User: A tyrosine on one of the target's helices sits amid the site this nanobody covers, with charged residues nearby. The target is the UPF0235 protein ENS97_04660 from Limisphaerales, possibly just one domain of it.

Target sequence: MRPTGQASKSQPPLPPFIHSHPEGVLLNIKVQPRASRCGIDGVLGEELKIRVTAPPVDSAANQAVVELLSDYLDCPKNALAILRGQTAKHKVILVRGHSVSEVWNHLKAVL

Starting nanobody: QVQLQESGGGLVQPGGSLRLSCAASGTDIRKYPLGWYRQAPGKERELVASITPVGRTRYAESVEGRFTISRDNVKNTLYLQMNSLKPEDTAMYYCRDRLNQSWGQGTQVTVSS

Computed backbone of the complex, before any changes:
């Protein structure tokens, strides 16, 4: 990835965890439940790593992921949907109504 | 391990200004969504202002245009500049890492003539 130029609009290639979608943006994530702290925990391979304190009970961990992403991305929770991996640690998240550049800007600020 | 310490509250007349500070240790404040909350007597805590890691800010309607959230990344400190204070702003003010539910002790702001 080339060094960040602030006003440059030739964006470097997107990381492998973020993709465009007709309704918005897809994020490939890996969830670590029962962590000591919530947060975005970097990138491993083709996935964004996310830690949550919630137990691995499907609804609790899923709610924690949605709340975490809502706060990081500054978007409402109902813009977020889990498209795949409802019961798995590897999930695909749809961020509705946002551009890839918007979502990437929020995420790269913490990576 | 993460600690947040509020300061800068006090007694001020209506129309006055105060700047609240929230010194953080044990974490880099740039990596987390942060917020200022307040709780008036007999009321629930409410979010007053928030800032994302990228620096995008939001405000409660009751304070928009009067309050400004900011941060100093060198000092690892979050700020709330409060201008044009009103008696309705009287409350205990808290800063918080929004994801990890770490609350400080708060700092009292009292606006009265």
């Amino acid at each position: 990835m080339r060094p960040t130029g602030q006003a440059s609009k030739s964006q470097p290639p997107l990381p492998p965890f973020i993709h465009s979608h007709p309704e918005g943006v897809l994020l490939n994530i890996k969830v670590q439940p029962r962590a000591s702290r919530c947060g975005i925990d970097g990138v491993l391979g083709e996935e964004l790593k996310i830690r949550v304190t919630a137990p691995p009970v499907d609804s609790a961990a899923n709610q924690a992921v949605v709340e975490l992403l809502s706060d990081y991305l500054d978007c409402p929770k109902n813009a977020l949907a889990i498209l795949r991996g409802q019961t798995a640690k590897h999930k695909v998240i749809l961020v509705r109504g946002h551009s890839v550049s918007e979502v990437w800007n929020h995420l790269k600020a913490v990576l | 391990q993460v600690q947040l310490q509020e300061s800068g509250g006090g007694l001020v007349q209506p129309g006055g200004s105060l700047r609240l500070s929230c010194a953080a240790s044990g974490t880099d404040i740039r990596k987390y969504p942060l917020g200022w909350y307040r709780q008036a007597p007999g009321k629930e805590r409410e979010l007053v202002a928030s800032i994302t890691p990228v620096g995008r800010t939001r405000y409660a309607e009751s304070v928009e245009g009067r309050f400004t959230i900011s941060r100093d990344n060198v000092k690892n400190t979050l700020y709330l500049q409060m201008n044009s204070l009103k008696p309705e702003d009287t409350a205990m003010y808290y800063c918080r890492d929004r994801l990890n539910q770490s609350w400080g002790q708060g700092t009292q702001v009292t606006v009265s003539s």

How does the starting design meet that tyrosine?

Expert: All structures and outcomes here are computed predictions, and none is measured. Numbering runs sequentially along each chain, not by an antibody scheme. The tyrosine is the target's Tyr72, and all three binder CDRs reach it. Leu68 and Asp71 share its helix, His106 and Val110 lie on another, and Arg37, Cys38 and Asp74 sit in loops.

User: What happens when the binder takes p.Gly26Asn, p.Arg56Lys and p.Arg98Tyr?

Expert: This mutant is predicted to be severely damaging, with no reliable binding pose. Gly26 in CDR1 has no steady contact, Arg56 in CDR2 rests against the target's Asp74, and Arg98 in CDR3 forms a salt bridge with its Asp71. Tyrosine cannot supply that charge, though any of the mutations could be responsible.

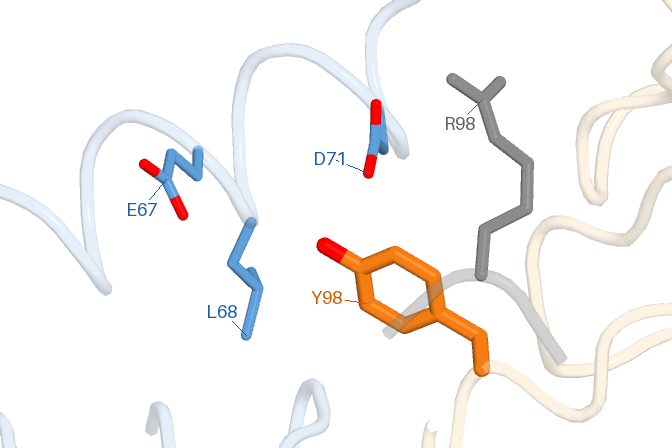
The p.Arg98Tyr mutation, overlaid on the earlier pose near the target's Glu67, Leu68 and Asp71, with the old side chain gray, the new one orange and target residues blue. In every panel, a dashed line is a polar contact in that particular model; the description keeps to bonds found in a majority of the models.

User: And p.Pro53Val, p.Val54Tyr and p.Asn100Asp?

Expert: The prediction is very harmful, and the binder cannot be placed confidently. In CDR2, Pro53 originally touches the target's Tyr72 and Val110, and Val54 its His106. Asn100 in CDR3 lies against the target's Arg37 and hydrogen-bonds to the Cys38 backbone. Tyrosine may crowd the helix, or aspartate may lose that bond for want of an amide donor.

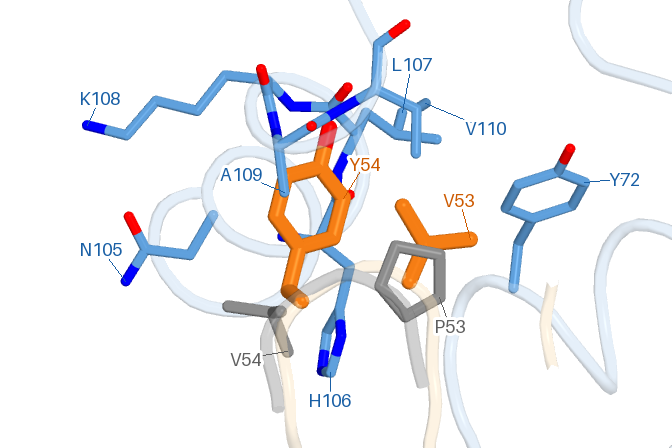
The p.Val54Tyr and p.Pro53Val mutations, overlaid on the earlier pose near the target's Tyr72, His106 and Val110.

User: What about p.Tyr32Phe in CDR1?

Expert: It is predicted to be tolerated, ranking about level, so the starting design stays. The binder's Tyr32 contacts and hydrogen-bonds to the target's Arg37, whereas phenylalanine only grazes Arg37, Cys38, Gly39 and Tyr72. The hydroxyl appears dispensable when the ring remains.

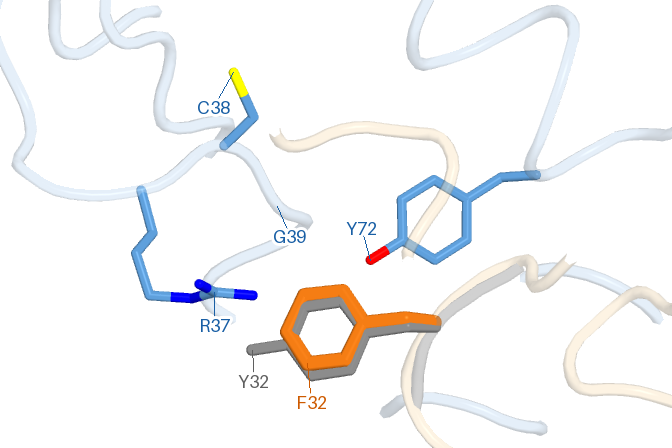
The p.Tyr32Phe mutation beside the target's Arg37, Cys38, Gly39 and Tyr72.

User: How do p.Arg30Gly, p.Tyr32Leu and p.Asp97Leu fare?

Expert: Together they are predicted to be damaging. Binder position 30 loses a faint touch on the target's Val110, and Leu32 gives up Arg37, only brushing Tyr72. In CDR3, Leu97 cannot form aspartate's salt bridge with Arg37, and Leu99 slips off Asp71. Neglecting the target's arginine is a plausible cause, but no mutation is isolated.

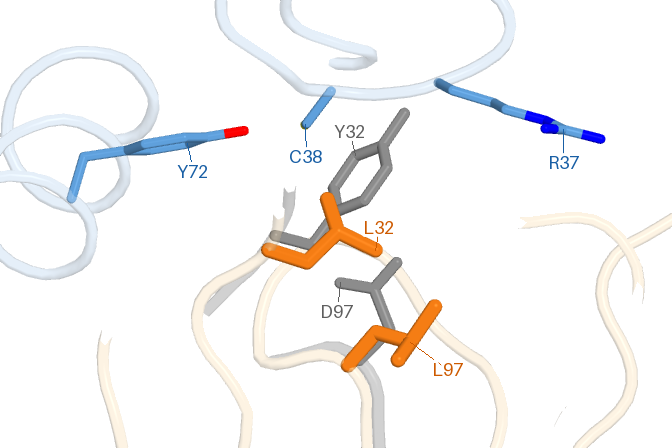
The p.Tyr32Leu and p.Asp97Leu mutations near the target's Arg37, Cys38 and Tyr72.

User: What does p.Arg56Lys do alone?

Expert: It is predicted to be advantageous, and this mutant becomes the best design so far. Lysine keeps arginine's contact with the target's Asp74 and adds a salt bridge, perhaps because its compact charged tip fits the carboxylate better. The earlier collapse involving this mutation therefore probably needed its companions.

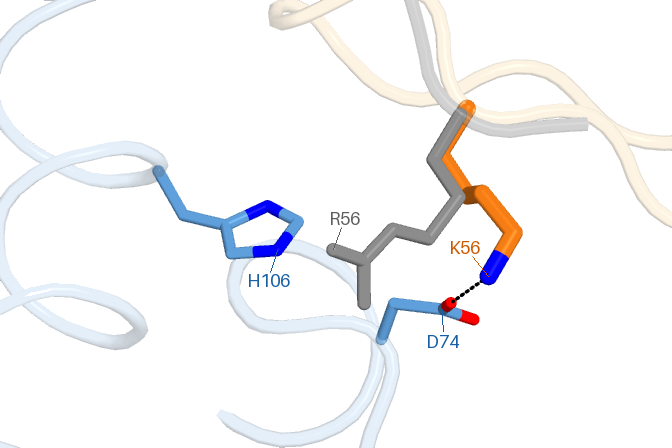
The p.Arg56Lys mutation near the target's Asp74 and His106.

User: Building on that, what about p.Lys31Ser, p.Arg98Glu and p.Leu99Asn?

Expert: They are predicted to be highly damaging, leaving no dependable pose. Beforehand, the binder's Lys31 backbone hydrogen-bonds to Tyr72, Arg98 pairs with Asp71, and Leu99 nestles among Cys38, Leu68, Asp71 and Tyr72. Glutamate would face a like charge and asparagine would bring polarity into a largely greasy spot, so either might contribute.

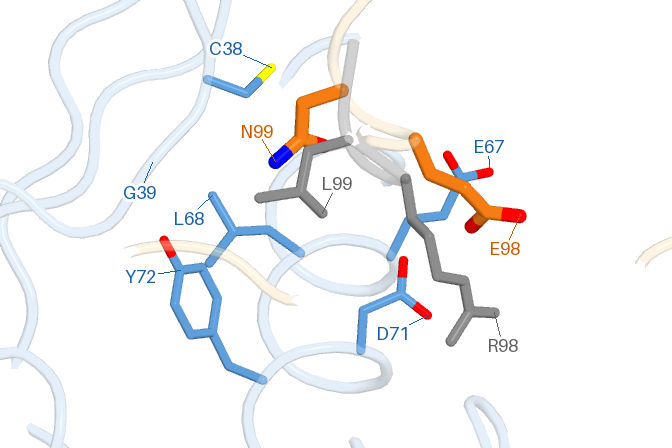
The p.Leu99Asn and p.Arg98Glu mutations, overlaid on the earlier pose near the target's Leu68, Asp71 and Tyr72.

User: And p.Lys31His with p.Leu99Met?

Expert: This pair is predicted to be harmless but no improvement, so it is not kept. The binder's His31 loses the backbone bond and skims Tyr72, Ala109 and Val110, while Met99 retains leucine's contacts and adds Gly39. The binder's Gln101 gains a hydrogen bond to the target's Thr53, but Val2 leaves Arg37 and Asn100 loses its Cys38 bond. Gains and losses seem to cancel.

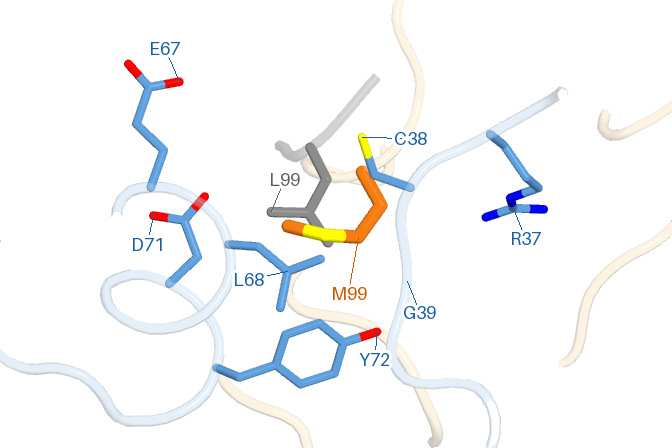
The p.Leu99Met mutation among the target's Cys38, Gly39, Leu68, Asp71 and Tyr72.

User: What comes of p.Lys31Leu with p.Thr52Asn?

Expert: The pair is predicted to be helpful and gives the new best design so far. The binder's Leu31 keeps the backbone bond to Tyr72 and adds a hydrophobic contact with Val110. In CDR2, Asn52 trades threonine's contact with Asp74 for a hydrogen bond to the Tyr72 backbone. These gains apparently outweigh losing Lys56's salt bridge, though their shares are unknown.

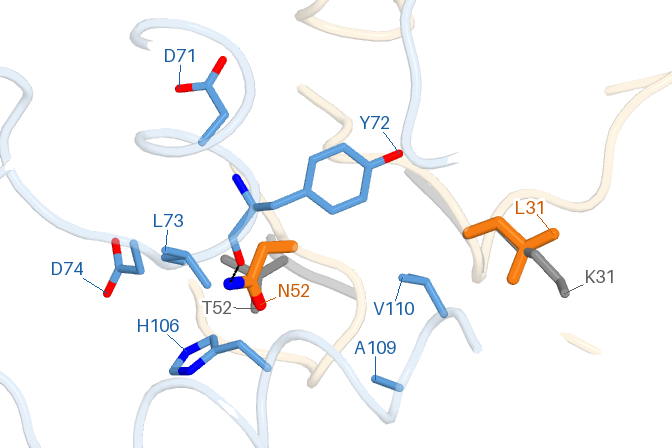
The p.Thr52Asn and p.Lys31Leu mutations near the target's Tyr72, Asp74 and Val110.

User: How about p.Arg58Lys in CDR2?

Expert: A harmful result is predicted. Lysine keeps the salt bridge to the target's Asp74 but loses arginine's close packing there, even as the binder's Lys56 regains its bridge and Leu99 reaches Cys38. The broad guanidinium group may matter here beyond its charge.

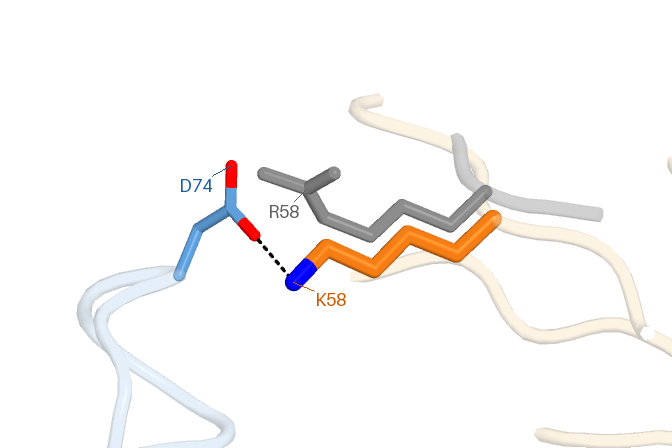
The p.Arg58Lys mutation beside the target's Asp74.

User: And p.Leu99Tyr in CDR3?

Expert: On its own it is predicted to be severely damaging, and no convincing pose remains. The binder's Leu99 fits against the target's Leu68, Asp71 and Tyr72. Since flexible methionine is accommodated in an earlier mutant, the likely problem is a rigid, bulky ring in limited space.

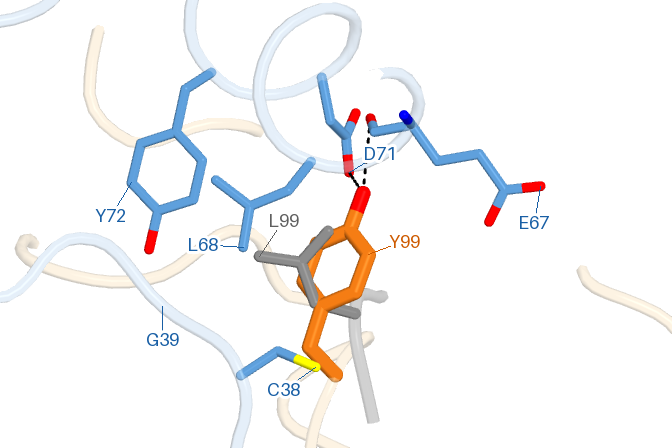
The p.Leu99Tyr mutation near the target's Cys38, Leu68, Asp71 and Tyr72.

User: What does p.Thr27Ser do in CDR1?

Expert: It is predicted to be harmful. The binder's Thr27 hydrogen-bonds to the target's Arg37, but serine holds no steady contact. Elsewhere in the binder, Leu31 leaves Val110, Leu99 leaves Asp71 and Asn100 loses its Cys38 bond, while Gln1 gains Arg37 and Leu99 gains Cys38. Threonine's methyl may help hold the loop in position.

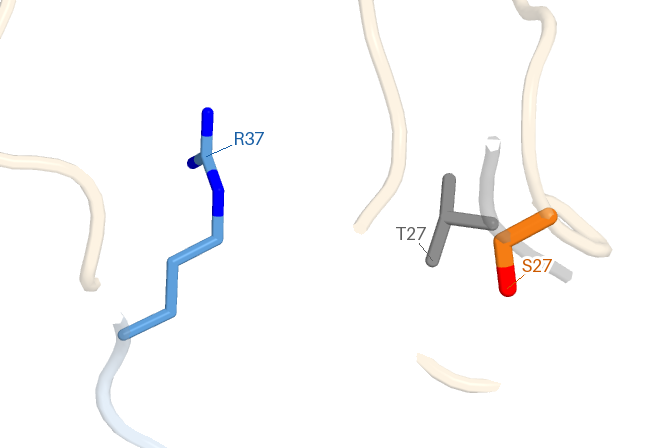
The p.Thr27Ser mutation beside the target's Arg37.

User: What about p.Tyr32Asn?

Expert: The prediction is strongly damaging. In the best design so far, the binder's Tyr32 lies against the target's Arg37 and hydrogen-bonds to its Arg51. Asparagine drops both and bonds to Tyr72 instead, while Leu99 picks up Cys38. Given phenylalanine's earlier tolerance, the aromatic ring seems to be what counts.

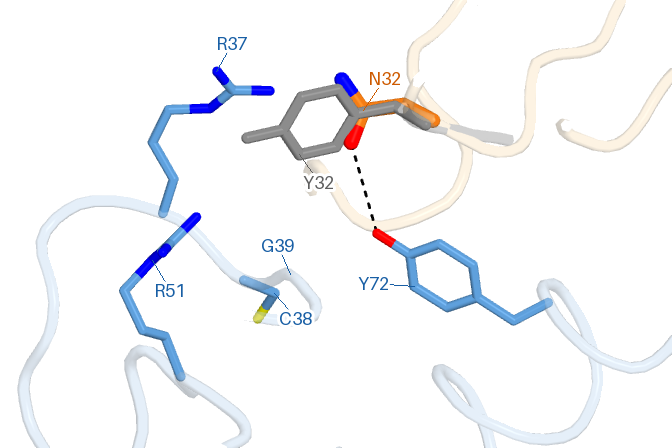
The p.Tyr32Asn mutation near the target's Arg37, Arg51 and Tyr72.

User: How do p.Pro33Arg, p.Val54Ile and p.Asp97Met turn out?

Expert: They are predicted to be very harmful, with the pose left uncertain. The binder's Pro33, in CDR1, normally sits against Asp71 and Tyr72, Val54 against His106, and Asp97 pairs with Arg37. Arginine may overfill proline's place and methionine removes a charge, but their effects cannot be separated from isoleucine's.

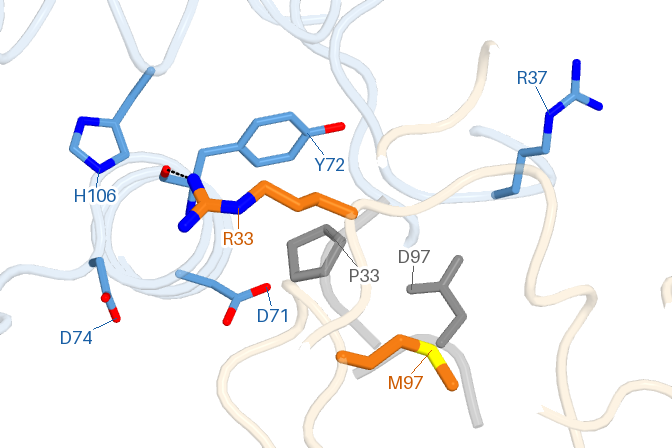
The p.Pro33Arg and p.Asp97Met mutations near the target's Arg37, Asp71 and Tyr72.

User: And p.Pro33Leu with p.Arg98Gly?

Expert: Severe damage is predicted, without a trustworthy pose. The mutations replace the binder's compact proline against Asp71 and Tyr72 and remove Arg98's salt bridge to Asp71. Trading away proline and introducing glycine could also loosen both loops. Either mutation might be to blame.

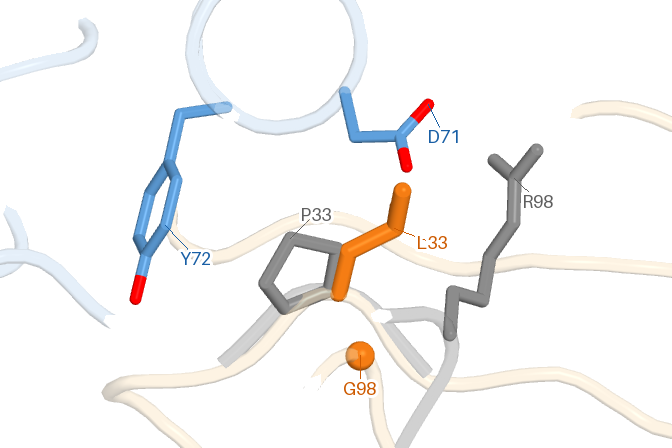
The p.Pro33Leu and p.Arg98Gly mutations, overlaid on the earlier pose near the target's Asp71 and Tyr72.

User: What happens with p.Leu31Ala?

Expert: It is predicted to be highly damaging. Alanine preserves the backbone bond to the target's Tyr72 but no longer reaches Val110. The binder's Thr27 also loses its bond to Arg37, and Arg58 its packing against Asp74. Leucine's reach toward the helix probably steadies the wider interface.

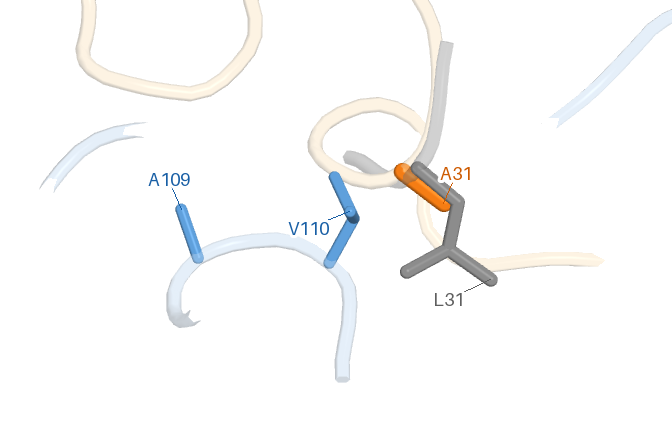
The p.Leu31Ala mutation near the target's Ala109 and Val110.

User: What about p.Asp28Leu, p.Pro53Val and p.Leu99Ile?

Expert: This mutant is predicted to be advantageous and takes over as the best design so far. The binder's Val53 adds His106 and Ala109 to proline's contacts with Tyr72 and Val110, and Ile99 adds Cys38 to leucine's. Position 28 in CDR1 has no steady contact either way. Asn52 moves its hydrogen bond from the Tyr72 backbone to Asp74, while Thr27 and Tyr32 lose their hold on Arg37. Broader hydrophobic contact may explain the gain, though no single mutation can be credited.

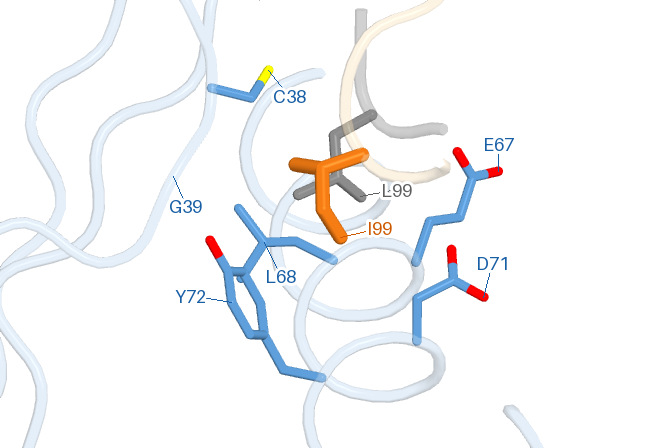
The p.Leu99Ile mutation among the target's Cys38, Leu68, Asp71 and Tyr72.

User: From there, what does p.Asp97Lys do?

Expert: It is predicted to be harmful. The binder's salt bridge to the target's Arg37 disappears, and lysine, probably repelled, finds no steady partner. Asn100 also loses its Arg37 contact and Cys38 bond. A regained bridge between the binder's Arg98 and Asp71 does not compensate.

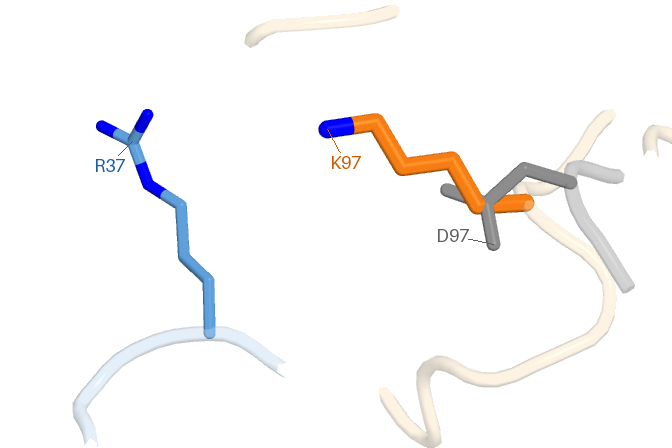
The p.Asp97Lys mutation beside the target's Arg37.

User: And p.Tyr32Arg with p.Pro33Phe?

Expert: These are predicted to be very damaging, and no credible pose emerges. The binder's Tyr32 now only brushes Arg37, Cys38, Arg51 and Tyr72, while Pro33 sits against Asp71 and Tyr72. Arginine would add positive charge near the target's arginines, and phenylalanine may be too large for proline's place.

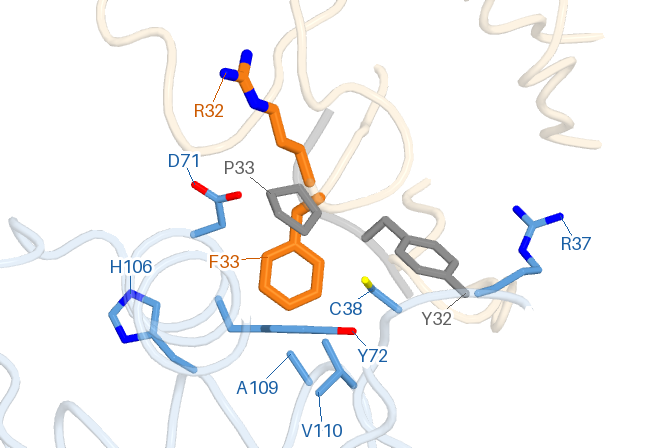
The p.Pro33Phe and p.Tyr32Arg mutations near the target's Arg37, Asp71 and Tyr72.

User: Which design is best overall?

Expert: It carries p.Asp28Leu, p.Lys31Leu, p.Thr52Asn, p.Pro53Val, p.Arg56Lys and p.Leu99Ile. It is predicted to be far better than the start, with a confidently modelled interface.

Final nanobody: QVQLQESGGGLVQPGGSLRLSCAASGTLIRLYPLGWYRQAPGKERELVASINVVGKTRYAESVEGRFTISRDNVKNTLYLQMNSLKPEDTAMYYCRDRINQSWGQGTQVTVSS

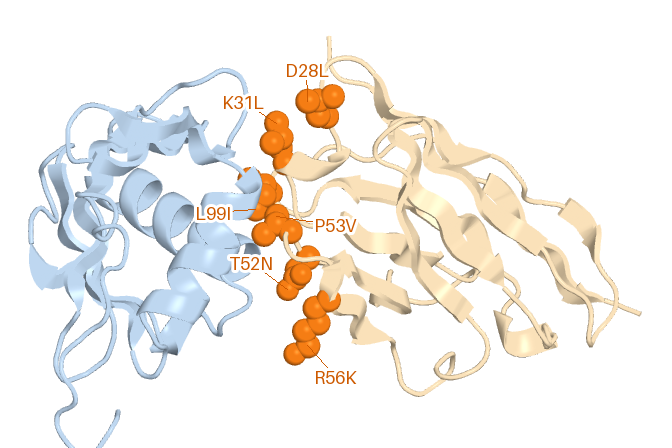
The whole final complex, with the target pale blue, the binder pale orange and side chains that differ from the start as orange spheres.

User: What does this target want from a binder?

Expert: The predictions favor moderately sized hydrophobic side chains around the target's Tyr72. Binder Leu31 reaches Val110 while its backbone bonds to Tyr72, Pro33 rests against Asp71 and Tyr72, Val53 and Val54 cover the His106 helix, and Ile99 fits between Cys38, Leu68 and Tyr72.

At the edges, they favor complementary polar groups: binder Asp97 opposite Arg37, Asn100 bonding to the Cys38 backbone, and Arg58 and Asn52 engaging Asp74. An aromatic ring at binder position 32, threonine at 27 and lysine at 56 are also favored in the designs where they are compared, although their final contacts are faint or absent.

The predictions disfavor tyrosine at binder position 99, alanine at 31, asparagine at 32, lysine at 58 and positive charge at 97. Every mutant replacing Pro33 or Arg98 also fares far worse, but always alongside other mutations, so the case for keeping those residues is less direct.